User: A methionine on a beta strand lies in the middle of a site on the small subunit of bacterial acetolactate synthase. What does a nanobody need to fit around it?

The target: MSETPNQSVLRLTVKNHPGVMSHVCGLFTRRSYNLEGIMVRPLQRTKSEHSRMWLLVNEEDKLEQIISQTSKLVDVMDVEQHAVAGSVFEETDGFFGG

The starting nanobody: QVQLVESGGGLVQPGGSLRLSCAASGFTFKYTYMTWVRQAPGKGPEWIAVIDVNGNTERTDSTKGRFTISRDNAKNTLYLQMTSLKPEDTALYYCAKDYDFDGRYKYRGPGTQVTVSS

This is the structural model for those sequences.
């Protein structure tokens, strides 16, 4: 029997430095917390040094712990939890047959 | 729902000091990067300072280091300590979060007026 797990989107603001994506992915790997999707875009301002990241995750018992750990990574400026509804992951779901 | 409420503004003489506060609710404050913005009459908004979740700060050059942003995560409160105030600092000051790709903030408070005058 297949059930769709509850999901959330973690939206991060990060400094646009080399390696920030690797640090985020590495954290999730070390904690055995699966990333179901990832999107990154630079924030477009005249002097933007920041990027926005969206991480699609399943809601598991360790979610608050992973949010806390993500917030402590170098170059991560914030971490907000958002619904999947209205996110880039919902919008692209139809493209991939979701 | 996100609520941001500023306080601490008022009338002050040049050279004076003020400490602004921003009480936050409706989101997880400790995981949120926060910003102070000011807007003088007839001018566009100007960001003043930002503070990230780890306490790192950035400040606009225009205030010449006279303003210091800080936060108290236990009280869900953001602060702006202003010193050596000048008439050109007269503006509506508000806290904000969640800026978009156009550099506008999705959430801001109603602001607190700072007036620097003799």
């Amino acid at each position: 029997m297949s059930e769709t797990p509850n999901q959330s989107v973690l939206r991060l603001t990060v400094k646009n430095h080399p390696g920030v994506m690797s640090h985020v992915c590495g954290l999730f790997t070390r904690r055995s917390y699966n990333l179901e999707g990832i999107m990154v875009r630079p924030l477009q301002r005249t002097k933007s040094e920041h990027s926005r990241m969206w991480l699609l995750v399943n809601e598991e018992d360790k979610l608050e712990q992973i949010i806390s750990q993500t917030s402590k990574l170098v170059d991560v400026m914030d971490v907000e939890q958002h619904a999947v509804a209205g996110s880039v992951f919902e919008e692209t779901d139809g493209f991939f047959g979701g | 729902q996100v609520q941001l409420v500023e306080s601490g503004g008022g009338l002050v003489q040049p050279g004076g000091s003020l400490r602004l506060s921003c009480a936050a609710s409706g989101f997880t404050f400790k995981y949120t990067y926060m910003t102070w913005v000011r807007q003088a009459p007839g001018k566009g908004p100007e960001w003043i300072a930002v503070i990230d979740v780890n306490g790192n700060t950035e400040r606009t050059d225009s205030t010449k280091g006279r303003f210091t942003i800080s936060r108290d995560n236990a009280k869900n409160t953001l602060y702006l300590q202003m010193t050596s105030l000048k008439p050109e600092d007269t503006a509506l000051y508000y806290c904000a979060k969640d800026y978009d790709f156009d550099g506008r903030y999705k959430y801001r408070g109603p602001g607190t007026q700072v007036t620097v005058s003799s």

Expert: Every structure and outcome here comes from a computational model, and none is confirmed by experiment. Numbering is sequential along each chain and follows no antibody scheme.

That methionine is target Met77, and binder Tyr33, Asp52 and Val53 gather around it. Binder Tyr31 and Val53 form main-chain hydrogen bonds with target Val79 and Met77, while binder Lys97 and Asp98 form salt bridges with target Glu80 and Arg11. Each nanobody mutant is built on and compared with the incumbent, the best design so far.

User: What do Asp52Tyr and Val53Ile in CDR2 do, together with Tyr105Pro in CDR3?

Expert: They are predicted to destabilize the complex, so the starting design stays. Asp52 rests on target Met77, Val53 lies against target Ser71, Met77 and Asp78, and Tyr105 has no lasting contact. The mutant cannot be placed reliably. Crowding by tyrosine or a backbone strained by proline could be responsible, but neither is isolated.

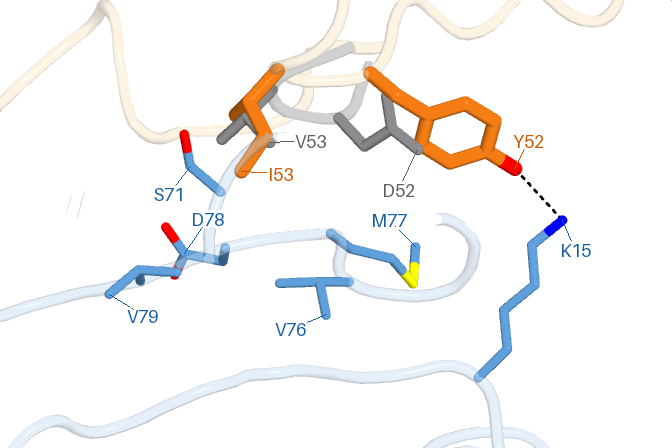
Val53Ile and Asp52Tyr near target Ser71, Met77 and Asp78, with old side chains gray, new ones orange and target residues blue. Only one of the repeated predictions is pictured each time, with dashes for its possible hydrogen bonds; the discussion ignores those that don't recur across predictions.

User: What about Tyr31Met and Tyr33Met in CDR1?

Expert: The pair is computed to be favorable, and this mutant becomes the incumbent. Met31 keeps the contacts with target Ile67, Ser71 and Val79, giving up target Ser68 and a hydrogen bond to target Glu64. Met33 still covers target Thr13, Met77 and Asp78, adding a backbone hydrogen bond with Asp78. Binder Tyr99 also reaches target Thr46. Flexible methionines may settle against this surface more easily than rigid rings, though neither earns the credit alone.

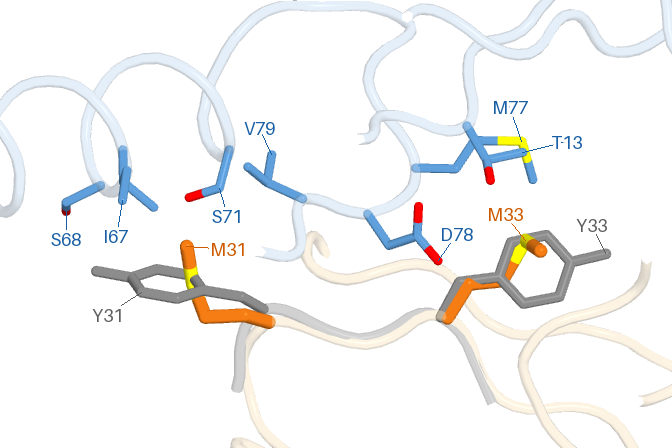
Tyr31Met and Tyr33Met beside target Thr13, Ile67, Ser71, Met77 and Asp78.

User: And Met31Asp?

Expert: It is predicted to be strongly deleterious and is dropped. Met31 leans on Ile67 and Ser71 of the target helix, whereas the mutant has no dependable binding geometry. A short, charged side chain probably pays heavily for shedding water beside isoleucine.

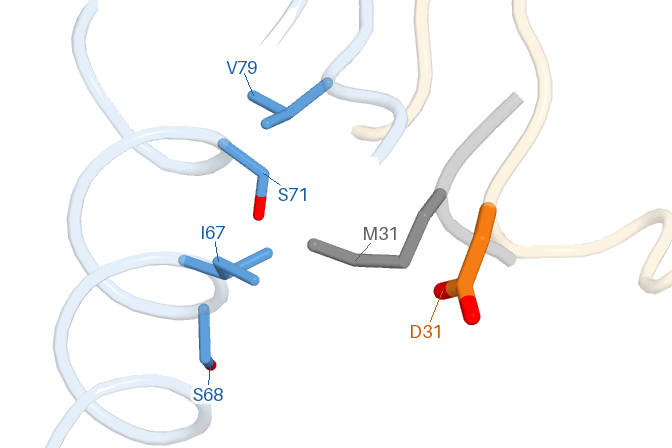
Met31Asp with target Ile67, Ser68, Ser71 and Val79.

User: Suppose Met31Tyr comes with Tyr99Glu and Phe101Gly in CDR3.

Expert: The combination is predicted to be neutral, leaving the incumbent in place. Tyr31 regains target Glu64 and Ser68. Glu99 trades packing against target Leu43 and Thr46 for a salt bridge with target Arg45. Gly101 only grazes the target, where phenylalanine covers its Arg41, Leu43 and Trp54. Elsewhere, binder Asn54 gains hydrogen bonds to the target backbone and binder Asp102 loses its bond to Arg45. Gains and losses may cancel.

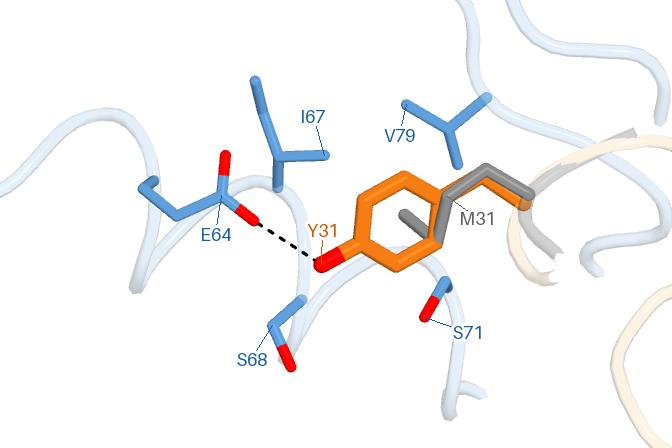
Met31Tyr alongside target Glu64, Ile67, Ser68 and Ser71.

User: How does Asn54Asp in CDR2 fare?

Expert: It is predicted to impair binding severely, so Asn54 stays. The amide hydrogen-bonds to the backbone of target Ser71, and with aspartate no trustworthy complex emerges. Aspartate is similar in size but cannot donate a side-chain hydrogen bond, which suggests this spot needs a donor for backbone carbonyls.

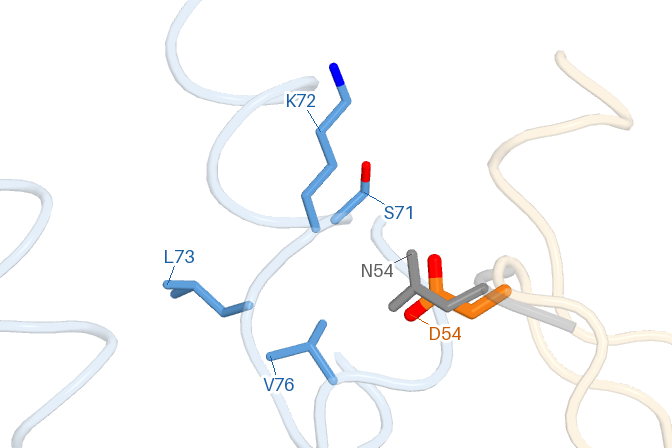
Asn54Asp near target Ser71, Lys72, Leu73 and Val76.

User: What happens with Met33Tyr and Val53Thr?

Expert: They are computed to be highly unfavorable, and neither is kept. Both incumbent residues press against target Met77 and Asp78, but the mutant's placement is uncertain. Since the starting design docks with Tyr33, suspicion falls on threonine's hydroxyl entering a nonpolar contact, although that change is not tested alone.

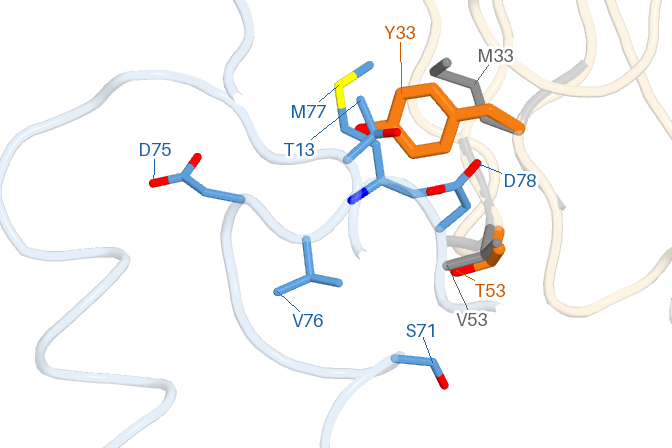
Met33Tyr and Val53Thr, overlaid on the earlier design's pose, with target Thr13, Ser71, Met77 and Asp78.

User: And Tyr99Ser with Asp100Met?

Expert: This mutant is predicted to destabilize the complex and is set aside. Tyr99 lies against target Leu43 and Thr46 and has a backbone hydrogen bond with target Arg52, while Asp100 just brushes Leu43. The mutant's contacts cannot be read with confidence, so the cause remains open.

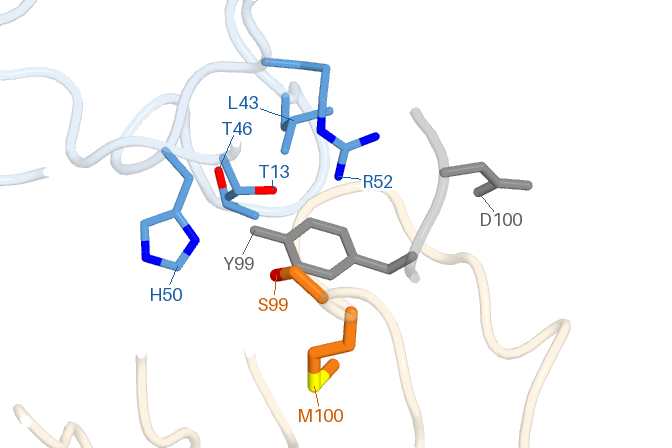
Tyr99Ser and Asp100Met, superposed on the earlier design's pose, near target Leu43, Thr46 and Arg52.

User: What does Glu58Thr in CDR2 do?

Expert: It is predicted to be deleterious, so Glu58 remains. Glutamate hydrogen-bonds to target His50 despite the like charge of nearby target Glu49, while threonine makes no steady contact. Binder Tyr105 picks up target Arg45, but binder Met31, Val53 and Asp102 lose target Ile67, Ser71 and Arg45, respectively. The His50 bond may help hold the whole nanobody in position.

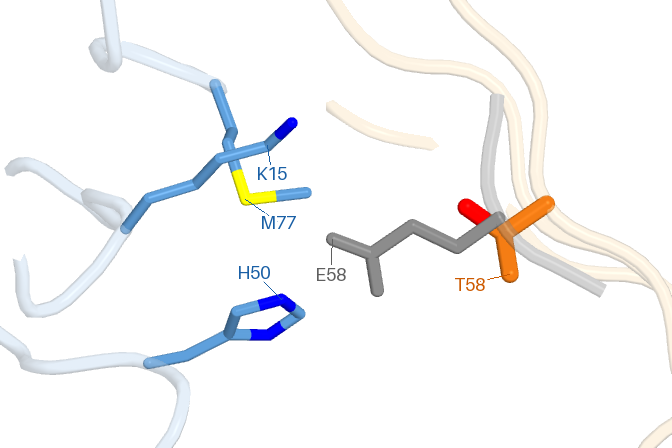
Glu58Thr with target Lys15, His50 and Met77.

User: How about Asp52Met, Asn54Asp and Tyr99Ser together?

Expert: They are predicted to destabilize the complex greatly and are discarded. The incumbent residues engage target Met77, Ser71 and the region around Leu43, whereas the mutant finds no convincing arrangement. Asn54Asp is very unfavorable alone and could suffice to explain this.

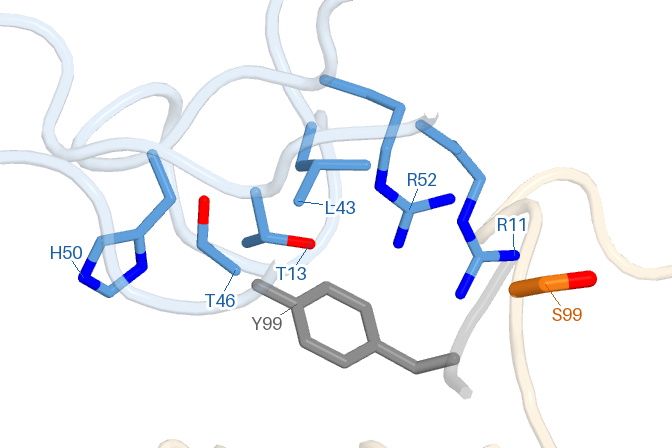
Tyr99Ser beside target Leu43, Thr46, His50 and Arg52.

User: What of Met33Trp in CDR1 with Asp98Gln in CDR3?

Expert: The pair is computed to be very unfavorable, and the incumbent holds. Met33 fits against target Thr13, Met77 and Asp78, and Asp98 pairs with target Arg11. The mutant's geometry is unresolved. Tryptophan may be too bulky and glutamine lacks the charge for a salt bridge, but their effects cannot be separated.

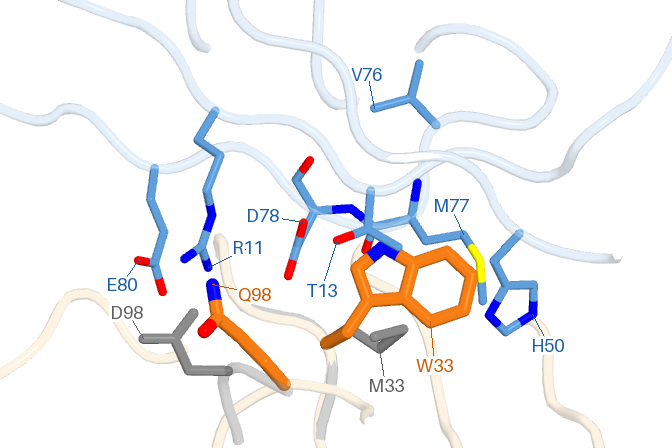
Met33Trp and Asp98Gln, laid over the earlier design's pose, with target Arg11, Thr13, Met77 and Glu80.

User: And Lys97Tyr with Asp100Pro, both in CDR3?

Expert: These are predicted to impair binding sharply and are not carried forward. Lys97 pairs with target Glu80, and Asp100 skims target Leu43. No reliable complex is modelled for the mutant. Losing the positive charge, constraining the loop with proline, or both could be the reason.

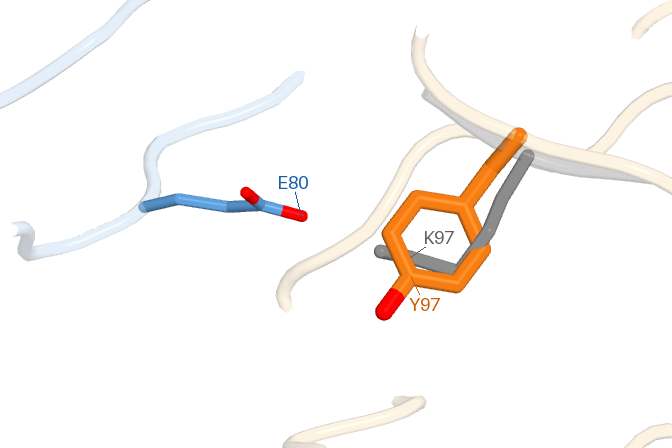
Lys97Tyr next to target Glu80.

User: What does Asn54Gln do?

Expert: It is predicted to improve binding and gives a new incumbent. Asparagine bonds to the backbone of target Ser71. Glutamine keeps that bond, adds others to the backbone of target Leu73 and Val76, and rests against target Lys72. Its extra methylene seems to carry the amide to where the helix ends and backbone carbonyls are available.

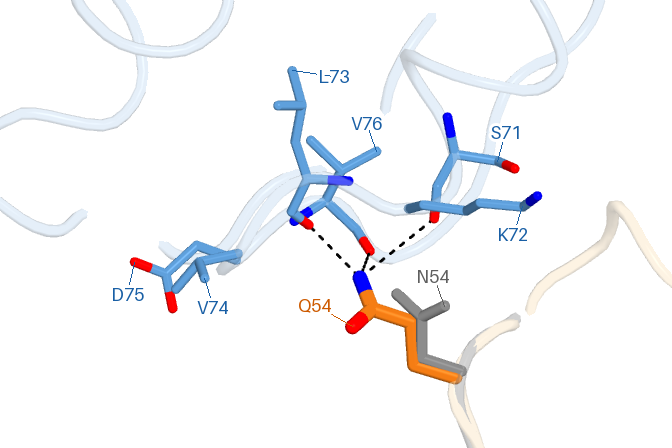
Asn54Gln among target Ser71, Lys72, Leu73 and Val76.

User: How does Phe101Arg compare?

Expert: It is predicted to be neutral, so Phe101 stays. Ring packing against target Arg41, Leu43 and Trp54 gives way to a main-chain hydrogen bond with target Gln44 and a like charge near Arg41. The ring therefore appears dispensable.

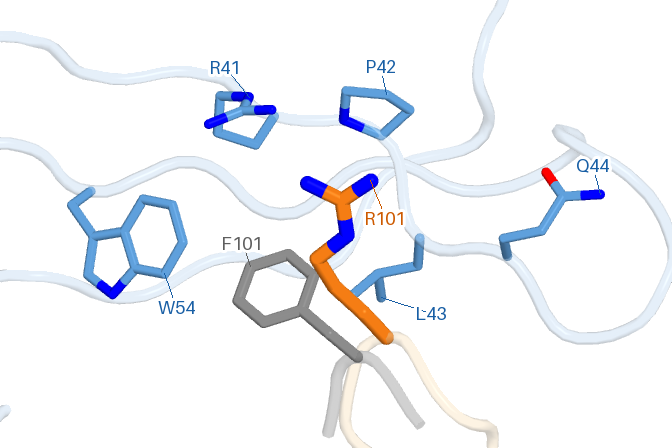
Phe101Arg near target Arg41, Leu43, Gln44 and Trp54.

User: And Tyr99Leu?

Expert: Predicted binding is essentially unchanged, and so is the incumbent. Leucine keeps tyrosine's current packing against target Arg45 and its backbone bond with target Arg52, but loses target Leu43 and a hydrogen bond to target His50. Binder Met33 bonds to target Asp78 and binder Phe101 meets Arg52, perhaps compensating.

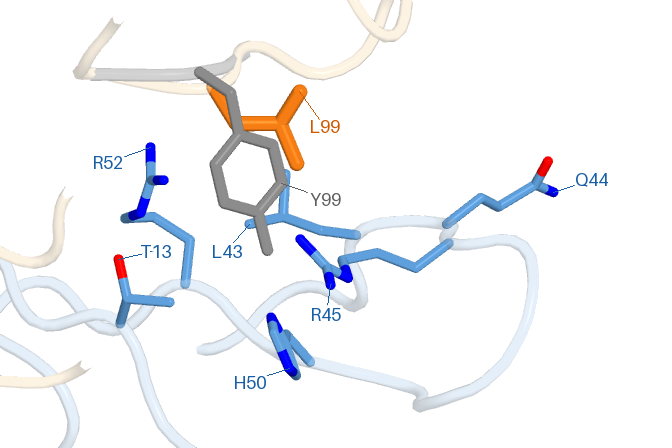
Tyr99Leu with target Leu43, Arg45, His50 and Arg52.

User: What about Val50Thr in CDR2?

Expert: It is predicted to be beneficial and joins the incumbent. Valine and the similarly shaped but more polar threonine both merely graze target Arg45, so the contacts do not explain the gain.

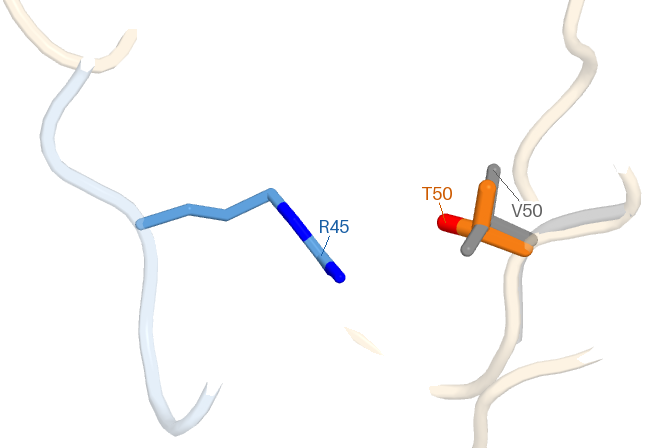
Val50Thr beside target Arg45.

User: What happens with Val53Ile and Asn56Glu in CDR2, plus Tyr99Trp?

Expert: Together they are predicted to stabilize the complex, and this mutant takes over as incumbent. Ile53 keeps valine's contacts. Glu56 forms a salt bridge with target Lys15, where asparagine has no steady partner. Trp99 retains the backbone bond with target Arg52 but lets go of target Leu43, Gln44 and Arg45. Binder Phe101 shifts from target Arg41 and Leu43 to Gln44, binder Gln54 leaves target Lys72, and binder Lys97 nears the like charge of target Arg11. The new salt bridge is a plausible contributor, but no mutant isolates it.

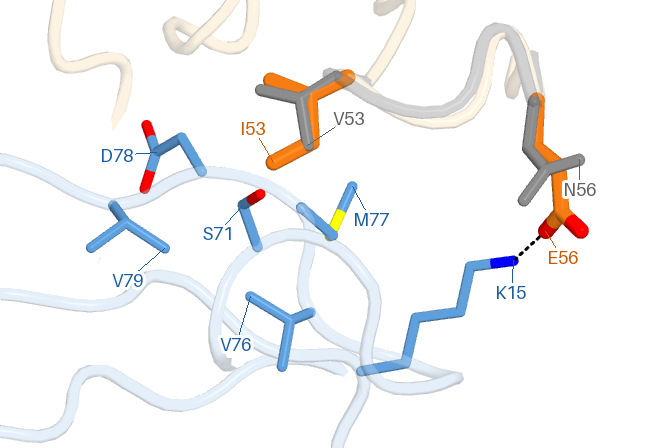
Val53Ile and Asn56Glu with target Lys15, Ser71, Met77 and Asp78.

User: And Thr50Met?

Expert: It is computed to be strongly unfavorable, so Thr50 stays. Threonine now lightly touches target Met77, while methionine packs against it. Binder Glu58 gains a hydrogen bond to target Ser48, and binder Phe101 abandons target Gln44 and His50 for Leu43. The longer side chain may displace neighboring loops, costing more than its added packing returns.

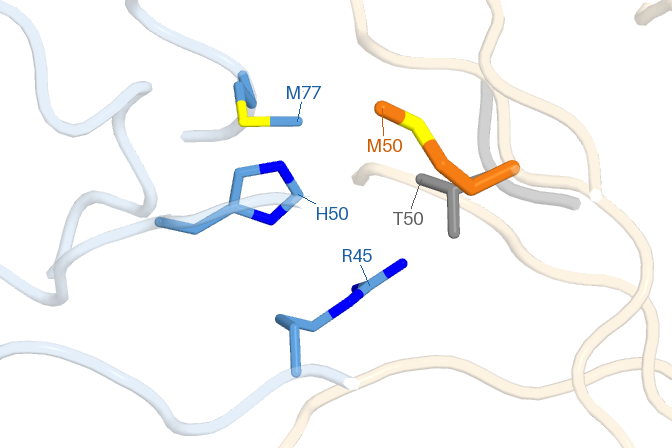
Thr50Met near target Arg45, His50 and Met77.

User: Which design comes out best overall?

Expert: The one carrying Tyr31Met, Tyr33Met, Val50Thr, Val53Ile, Asn54Gln, Asn56Glu and Tyr99Trp. It is computed to be far more favorable than the start, with a confidently modelled interface.

Its sequence: QVQLVESGGGLVQPGGSLRLSCAASGFTFKMTMMTWVRQAPGKGPEWIATIDIQGETERTDSTKGRFTISRDNAKNTLYLQMTSLKPEDTALYYCAKDWDFDGRYKYRGPGTQVTVSS

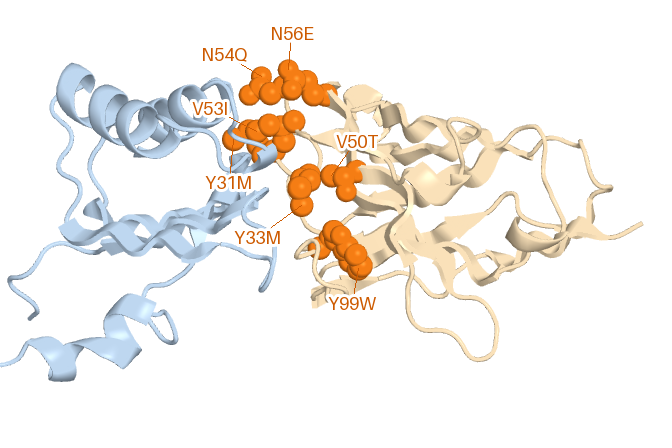
The whole final complex, with the target pale blue, the binder pale orange and side chains that differ from the start as orange spheres.

User: So what does this target want from a binder?

Expert: The predictions favor nonpolar side chains of moderate size along the strand bearing target Met77. Binder Met33 and Val53 or Ile53 flank that methionine, binder Met31 meets target Ile67, and the main chain at binder positions 31 and 53 hydrogen-bonds to the strand. At binder position 54 they favor a neutral amide, preferably glutamine, that reaches the backbone at the end of the target helix. At binder position 50 they favor the small, polar threonine.

Around this core, the favored design has complementary polar partners: binder Glu56 for target Lys15, Glu58 for target His50, Lys97 for target Glu80 and Asp98 for target Arg11. Of these, only Glu58 is tested alone. Binder positions 99 and 101 accept quite different side chains.

The predictions argue against aspartate at binder positions 31 and 54, methionine at 50 and threonine at 58. Tryptophan at 33, threonine at 53, replacements for Asp52 and prolines in CDR3 also look risky, though each appears only alongside other mutations.